# Nanobody mutations against a Tox-REase-5 domain-containing protein

Target, a Tox-REase-5 domain-containing protein from Neisseria weixii (possibly a single domain of it): MSVADSSRDSIVPALVYNNPDSNGNHFVKFDGYEILPDGTVQLIDSKTQLPLWSETTQRSTALNLERVANAVKQNPNFKVMYEFPDETSRNDAFEFIRDSGFAKQIQTRVRE

Starting nanobody (VHH): EVQLVESGGGLVQAGGSLRLSCVASGIILRLYPIAWYRQPPGNERDWVATIIGDDTHYADSVKGRFTVSRDNAKNTLYLQMNSLEPEDTATYYCWDGIHNIWGQGTLVTVSS

This is the structural model for those sequences.
């Protein structure tokens, strides 16, 4: 199953976007999706935690968040939700996403 | 150019049935999330149903009464509406959420 593009053998929810730094289409893949009561497709990525334990991992994580945020901006009819196993990992991720400037594009919650 | 054209609307008595069609050109329907929405007179559009690949999703108000299906050979989406109620009276639209393309709509009037 594909939300935006199914150009692969295995079908996963994905957002297609243009990356100004490279040629061709790019995409961000997700673990699943849900349909909100208003019909909005919310894409779900299930994480243990964001990699934030060193300056190098923080920079790499920020670049990846920017890629996801760009995909969301180019696909405004979709929402993105990152899920975490507990409030500590969720809150650490939320603070980093907010401080990186992407809180509007990337939401967080604790996994049920 | 992507186009979606709805048809099949009309006047029907409460308890009756009606099947709507949405013929697409410029996209292959099975590759994208496609939805039915409806706009009751004087109200906002409400989500009705979505098909993603072979998975179907329905608003609570229509579950068990409405069925979405797709004929890939005709590139056509269907909405089978059974047990119609006066509250189902609306203009029905199909929607391509990837390209944000709406059809022109087809009016369904359910009389008591």
């Amino acid at each position: 199953m594909s939300v935006a593009d199914s150009s692969r053998d295995s079908i996963v929810p994905a957002l297609v976007y243009n990356n100004p730094d490279s040629n061709g289409n790019h995409f961000v893949k997700f673990d699943g999706y849900e349909i909100l009561p208003d019909g909005t497709v919310q894409l779900i990525d299930s994480k243990t935690q964001l990699p934030l334990w060193s300056e190098t991992t923080q920079r790499s994580t920020a670049l990846n968040l920017e890629r996801v945020a760009n995909a969301v901006k180019q696909n405004p009819n979709f929402k993105v939700m990152y899920e975490f196993p507990d409030e500590t990992s969720r809150n650490d991720a939320f603070e980093f996403i907010r401080d990186s400037g992407f809180a509007k594009q990337i939401q967080t919650r604790v996994r049920e | 150019e992507v186009q979606l054209v709805e048809s099949g609307g009309g006047l029907v008595q409460a308890g009756g049935s009606l099947r709507l069609s949405c013929v697409a050109s410029g996209i292959i329907l099975r590759l994208y999330p496609i939805a039915w929405y409806r706009q009751p007179p004087g109200n906002e559009r409400d989500w009705v149903a979505t098909i993603i690949g072979d998975d179907t999703h329905y608003a609570d108000s229509v579950k068990g009464r409405f069925t979405v299906s797709r004929d890939n050979a005709k590139n056509t989406l269907y909405l089978q509406m059974n047990s119609l109620e006066p509250e189902d009276t609306a203009t029905y639209y199909c929607w391509d959420g990837i390209h944000n393309i709406w059809g022109q709509g087809t009016l369904v009037t359910v009389s008591s």

The site combines strand residues, including target Y33, I35 and G39, with loops carrying D38, N77 and F78. At the start, binder W47, I52 and H57 cover the strand residues, and binder Y37 hydrogen-bonds to the target's D38 backbone. CDR3 meets target N77 and F78, while CDR1 P33 rests on target V3 and F78.

Numbering is sequential along each chain, not an antibody scheme, and every mutation is in the binder. All structures and outcomes here are computed predictions, not measurements.

## R30G

R30G in CDR1 improves predicted binding and becomes the current lead. Neither residue has a stable contact with the target, but the neighbors gain some: binder L31 now packs against target V3, and binder P33 against target M1 and V41. Glycine may let the loop settle closer.

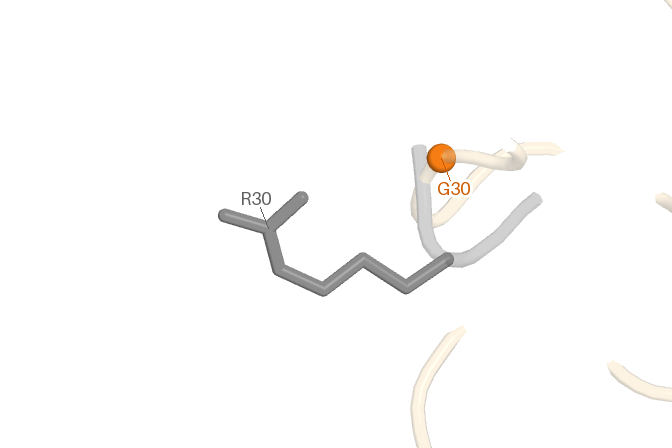
R30G, with the old binder overlaid on the new pose and no target residue near enough to draw; close-ups show old side chains gray, new ones orange and target residues blue. Dashes in these pictures mark polar contacts in a single prediction; the text goes by what most predictions agree on, which may be fewer bonds.

## P33I and I98F

With P33I in CDR1 and I98F in CDR3, predicted affinity is far lower. Binder I33 keeps target F78 but loses M1 and V41. Binder F98 keeps target M1 and trades F78 for S2 and V16. The backbone hydrogen bond from binder G97 to target N77 also disappears, suggesting that the added bulk displaces CDR3.

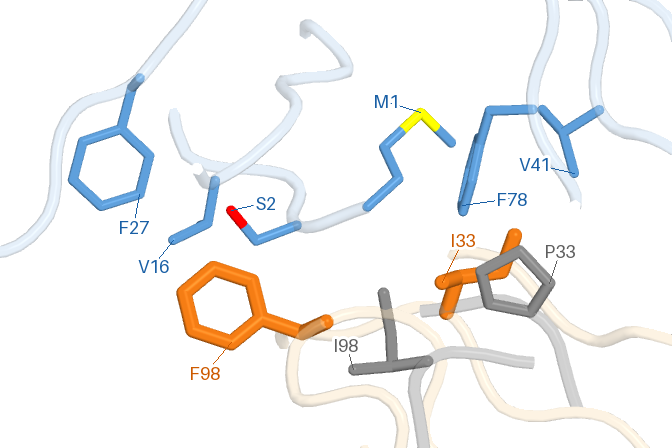
I98F and P33I with target M1, S2, V16, V41 and F78.

## L31Y

L31Y in CDR1 leaves predicted binding essentially unchanged, and the current lead stays. The leucine lies against target V3, whereas the tyrosine packs on target R8 and hydrogen-bonds to it. The new polar contact seems only to offset the lost hydrophobic one.

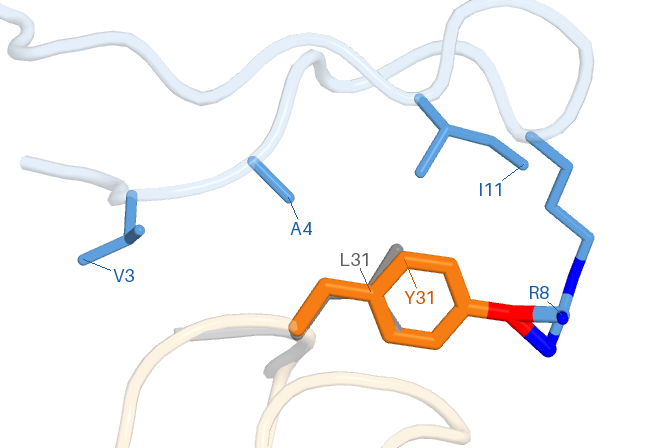
L31Y with target V3, A4, R8 and I11.

## I52F, D55N and G97L

The candidate with I52F and D55N in CDR2 and G97L in CDR3 ranks worse. Binder F52 keeps target Y33 and reaches A4, P13 and V41, but leaves M1. Binder N55 loses the aspartate's hydrogen bond to target Y33, while L97 adds packing on target V41 and F78. CDR1 loses its contacts with target M1 and V3, so the larger side chains may crowd that end of the target.

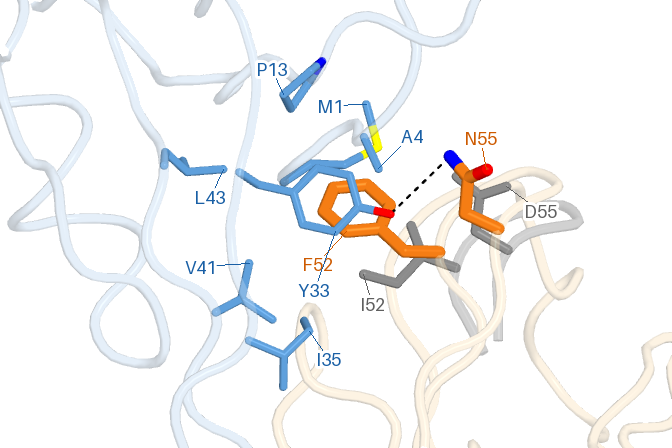
I52F and D55N with target M1, A4, P13, Y33 and V41.

## D55V and G97P

Pairing D55V in CDR2 with G97P in CDR3 improves the modelled interface, and both are carried into the current lead. Binder V55 only grazes target Y33, so the aspartate's hydrogen bond is dispensable here. Binder P97 keeps the backbone bond to target N77 and adds packing on F78. Binder Y32 gains target S2, though P33 loses target V41. Proline may stiffen CDR3 in a useful shape, but neither mutation is tested alone.

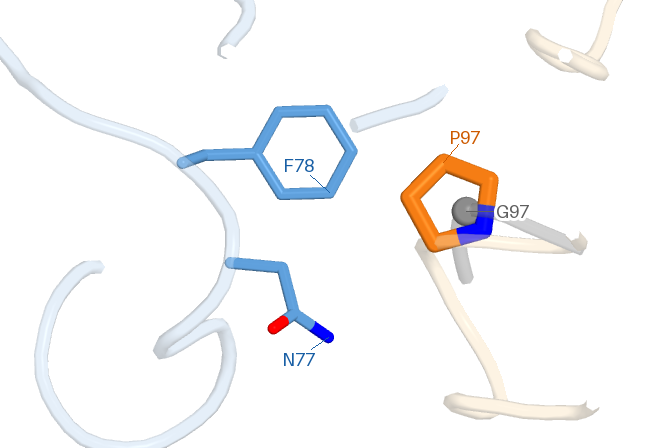
G97P with target N77 and F78.

## L31F and N100P

Predicted affinity holds about level with L31F in CDR1 and N100P in CDR3, so neither is kept. In the current lead, binder L31 packs on target V3 and shares a backbone hydrogen bond with it; F31 merely brushes target A4 and D5. Binder P100, like the asparagine, hardly meets target N77. Binder P33 regains target V41 as Y32 loses S2, perhaps an even trade.

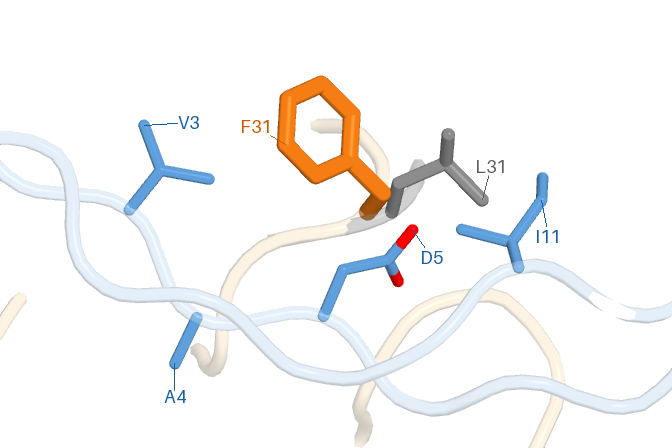
L31F with target V3, A4, D5 and I11.

## L31N, V55R and N100Q

L31N, V55R and N100Q, one in each CDR, sharply reduce predicted binding. They replace the leucine on target V3 and the residues lightly touching target Y33 and N77. The candidate has no reliable placement on the target, so contacts cannot explain the drop.

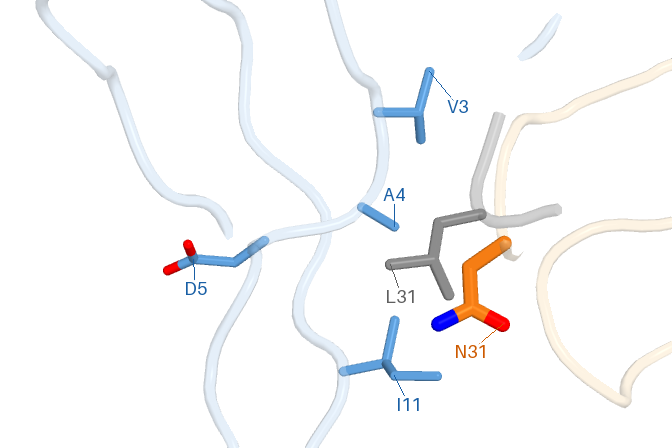
L31N with target V3, A4, D5 and I11.

## P33F

The modelled interface deteriorates with P33F alone. The phenylalanine keeps the proline's contact with target F78 and adds V3 and V41, but binder Y32 loses target S2 and binder I98 loses F78. A large ring here appears to gain its contacts at its neighbors' expense.

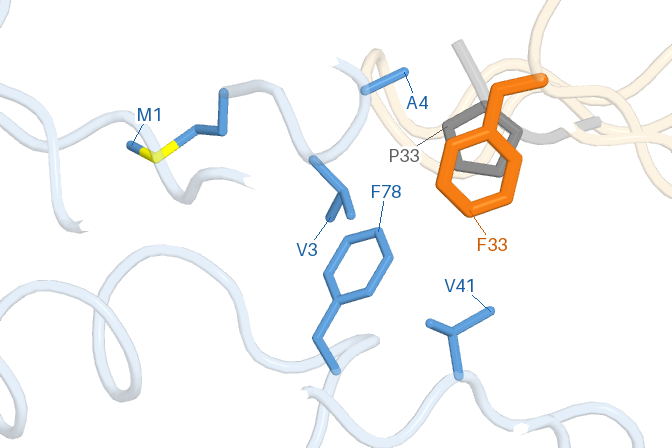
P33F with target M1, V3, A4, V41 and F78.

## P33N and P97Y

P33N with P97Y gives lower predicted affinity. Binder N33 leaves target F78 and only skims S2 and V3. Binder Y97 retains the contacts with target N77 and F78, adding V41 and a hydrogen bond to the G39 backbone. Those gains may not repay the loss of both loop-restraining prolines and of binder Y32's contact with target S2.

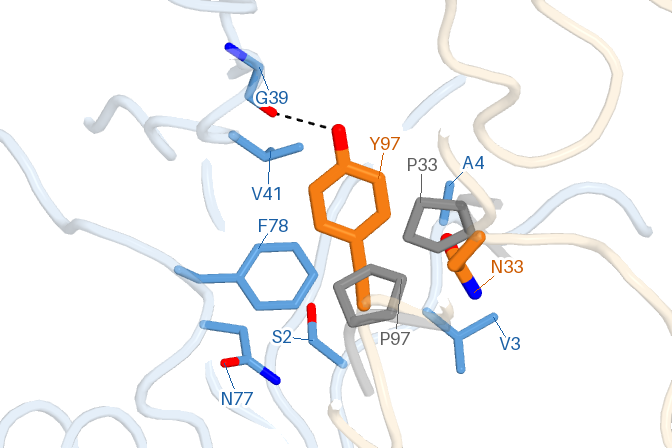
P97Y and P33N with target S2, V3, G39, V41, N77 and F78.

## N100Y

N100Y in CDR3 ranks worse. Where the asparagine barely reaches target N77, the tyrosine packs on target P76 and N77 and hydrogen-bonds to the Q74 backbone. With nothing lost elsewhere, the contacts do not account for the result.

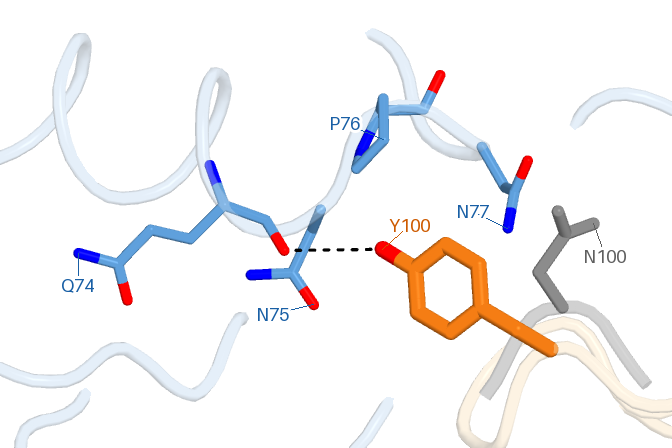
N100Y with target Q74, N75, P76 and N77.

## L31V, P97T and N100D

Predicted binding is reduced by L31V, P97T and N100D together. The shorter binder V31 loses both the packing and the backbone bond with target V3, and binder Y32 comes off target S2. Binder T97 and D100 reproduce the old contacts. L31F gives up the same CDR1 contacts without penalty, so lost proline rigidity or the new charge may contribute.

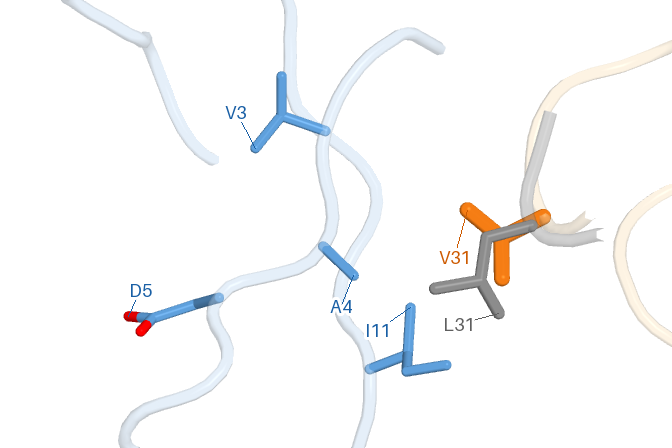
L31V with target V3, A4, D5 and I11.

## P33F, I52L and D54Q

Combining P33F with the CDR2 mutations I52L and D54Q lowers predicted affinity. Binder F33 extends beyond target F78 to Y33 and V41, while L52 keeps target Y33 but swaps M1 for I11. Binder position 54 has no lasting contact either way. P33F is unfavorable by itself, so the other mutations are hard to judge.

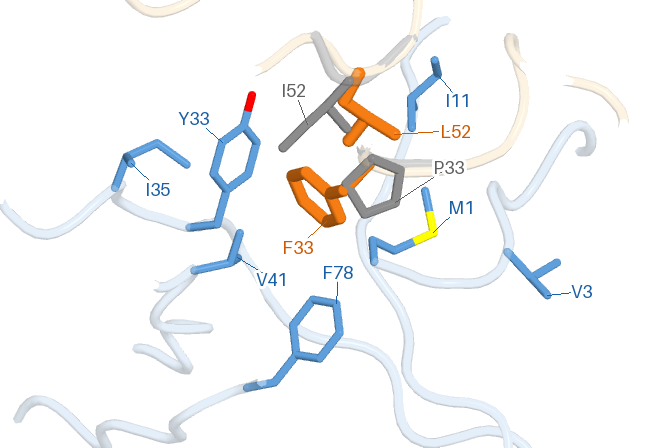
P33F and I52L with target M1, I11, Y33, V41 and F78.

## L31F and W95F

L31F with W95F in CDR3 ranks about the same as the current lead, which stays. Binder F31 again leaves target V3, now grazing A4 and S6. The smaller ring of binder F95 loses most of the tryptophan's packing on target N77, but binder N100 gains a hydrogen bond to that residue, which may compensate.

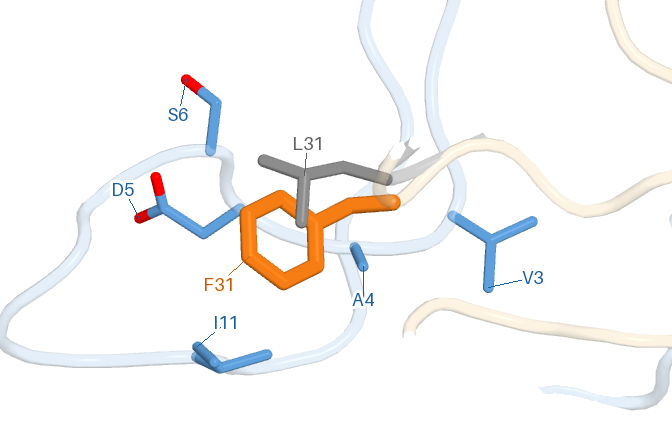
L31F with target V3, A4, D5, S6 and I11.

## L31I and I52L

With L31I and I52L, the modelled interface deteriorates severely. The original residues contact target V3 (binder L31) and target M1 and Y33 (binder I52). Each mutation only moves a side-chain branch, yet the resulting pose is too uncertain to interpret. Shape may matter as much as hydrophobicity at one or both positions.

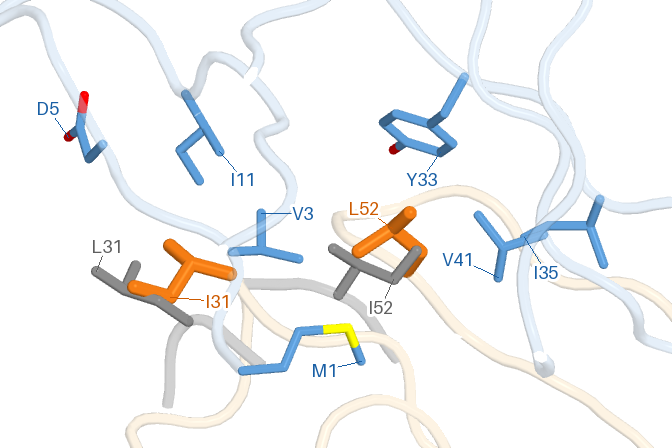
I52L and L31I with target M1, V3, I11 and Y33.

## I28D, I34M and I98N

I28D and I34M in CDR1, with I98N in CDR3, raise predicted affinity, and this candidate becomes the current lead. Binder positions 28 and 34 make no steady target contact before or after. Binder N98 gives up target S2 but still packs on M1 and F78, and its amide suits a new hydrogen bond to the M1 backbone. Binder I52 also gains target V41. The new bond is a plausible cause, though indirect CDR1 effects cannot be excluded.

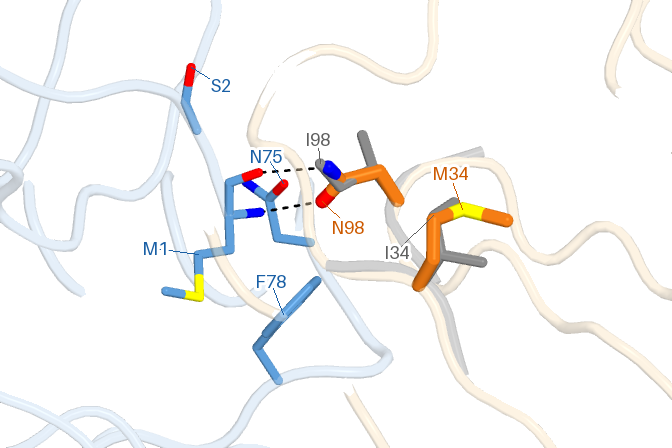
I98N and I34M with target M1, S2, N75 and F78.

## I52M

I52M in CDR2 reduces predicted binding. Methionine packs on the same target residues as isoleucine, M1, Y33 and V41, so the contacts offer no explanation. A rigid, branched side chain may fit this hydrophobic patch at less cost than a flexible one.

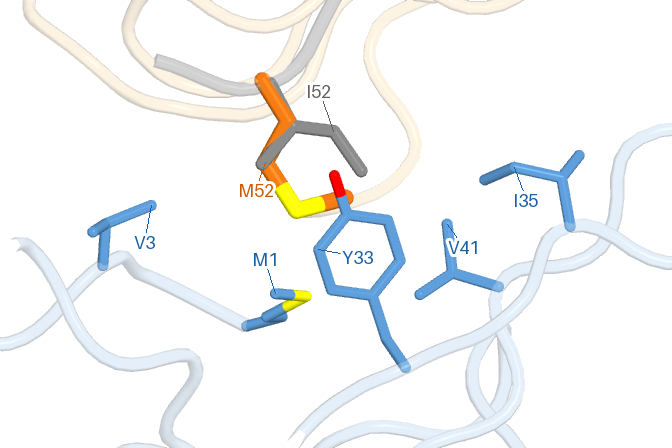
I52M with target M1, V3, Y33, I35 and V41.

## T50W, I52M and V55E

The CDR2 trio T50W, I52M and V55E ranks far worse. Binder W50 turns a faint contact with target I35 into packing on I35 and V41, plus a hydrogen bond to the G39 backbone. Binder E55 hydrogen-bonds to target Y33, while M52 loses target M1. Binder P33 and N98 both lose target F78, and binder Y37 loses its bond to target D38. The bulky tryptophan may wedge the surfaces apart, compounding the cost of I52M.

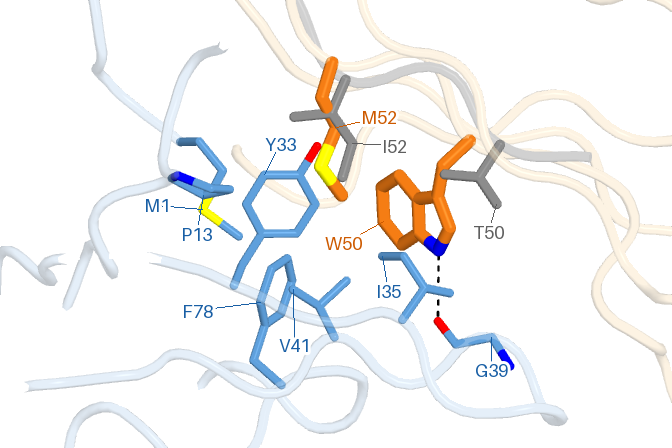
I52M and T50W with target M1, Y33, I35, G39, V41 and F78.

## The final design and what the target wants

The best design carries I28D, R30G, I34M, D55V, G97P and I98N. It ranks far better than the start, and its interface is predicted with confidence.

Final sequence: EVQLVESGGGLVQAGGSLRLSCVASGIDLGLYPMAWYRQPPGNERDWVATIIGDVTHYADSVKGRFTVSRDNAKNTLYLQMNSLEPEDTATYYCWDPNHNIWGQGTLVTVSS

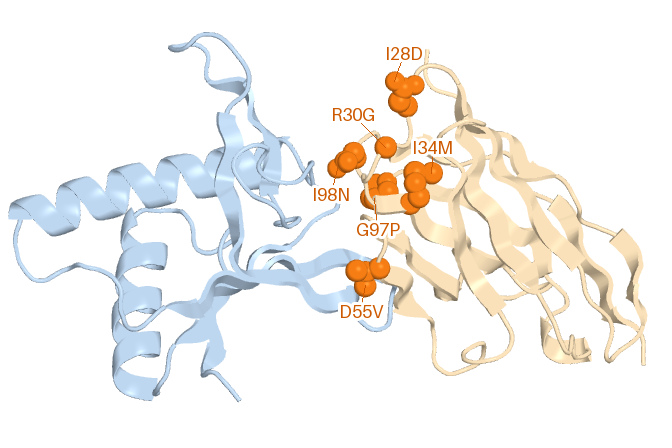
The final complex, with the target pale blue, the binder pale orange and side chains that differ from the start as orange spheres.

The predictions favor compact side chains around the target's hydrophobic M1, V41 and F78. That means proline at binder 33 and isoleucine at 52, each preferred to every replacement tried, though only P33F and I52M are tested alone. In CDR3, the favored combination has P97 packing on target F78 and bonding through its backbone to N77, with N98 hydrogen-bonding to the target's M1 backbone. Glycine is favored at binder 30, apparently through its effect on nearby residues.

Binder Y37, W47 and H57 supply aromatic packing and hydrogen bonds across target Y33, I35, D38 and G39; they are never mutated, so their importance is inferred. Binder W95 covers target N77, and Y32 lies on target S2. Binder position 31 tolerates tyrosine or phenylalanine without predicted gain, and 55 needs no hydrogen bond.

The main thing to avoid is bulk added for the sake of new contacts. Large aromatics at binder 33 or 100 reduce predicted binding on their own, and those at 50, 52, 97 and 98 appear only in candidates that rank worse.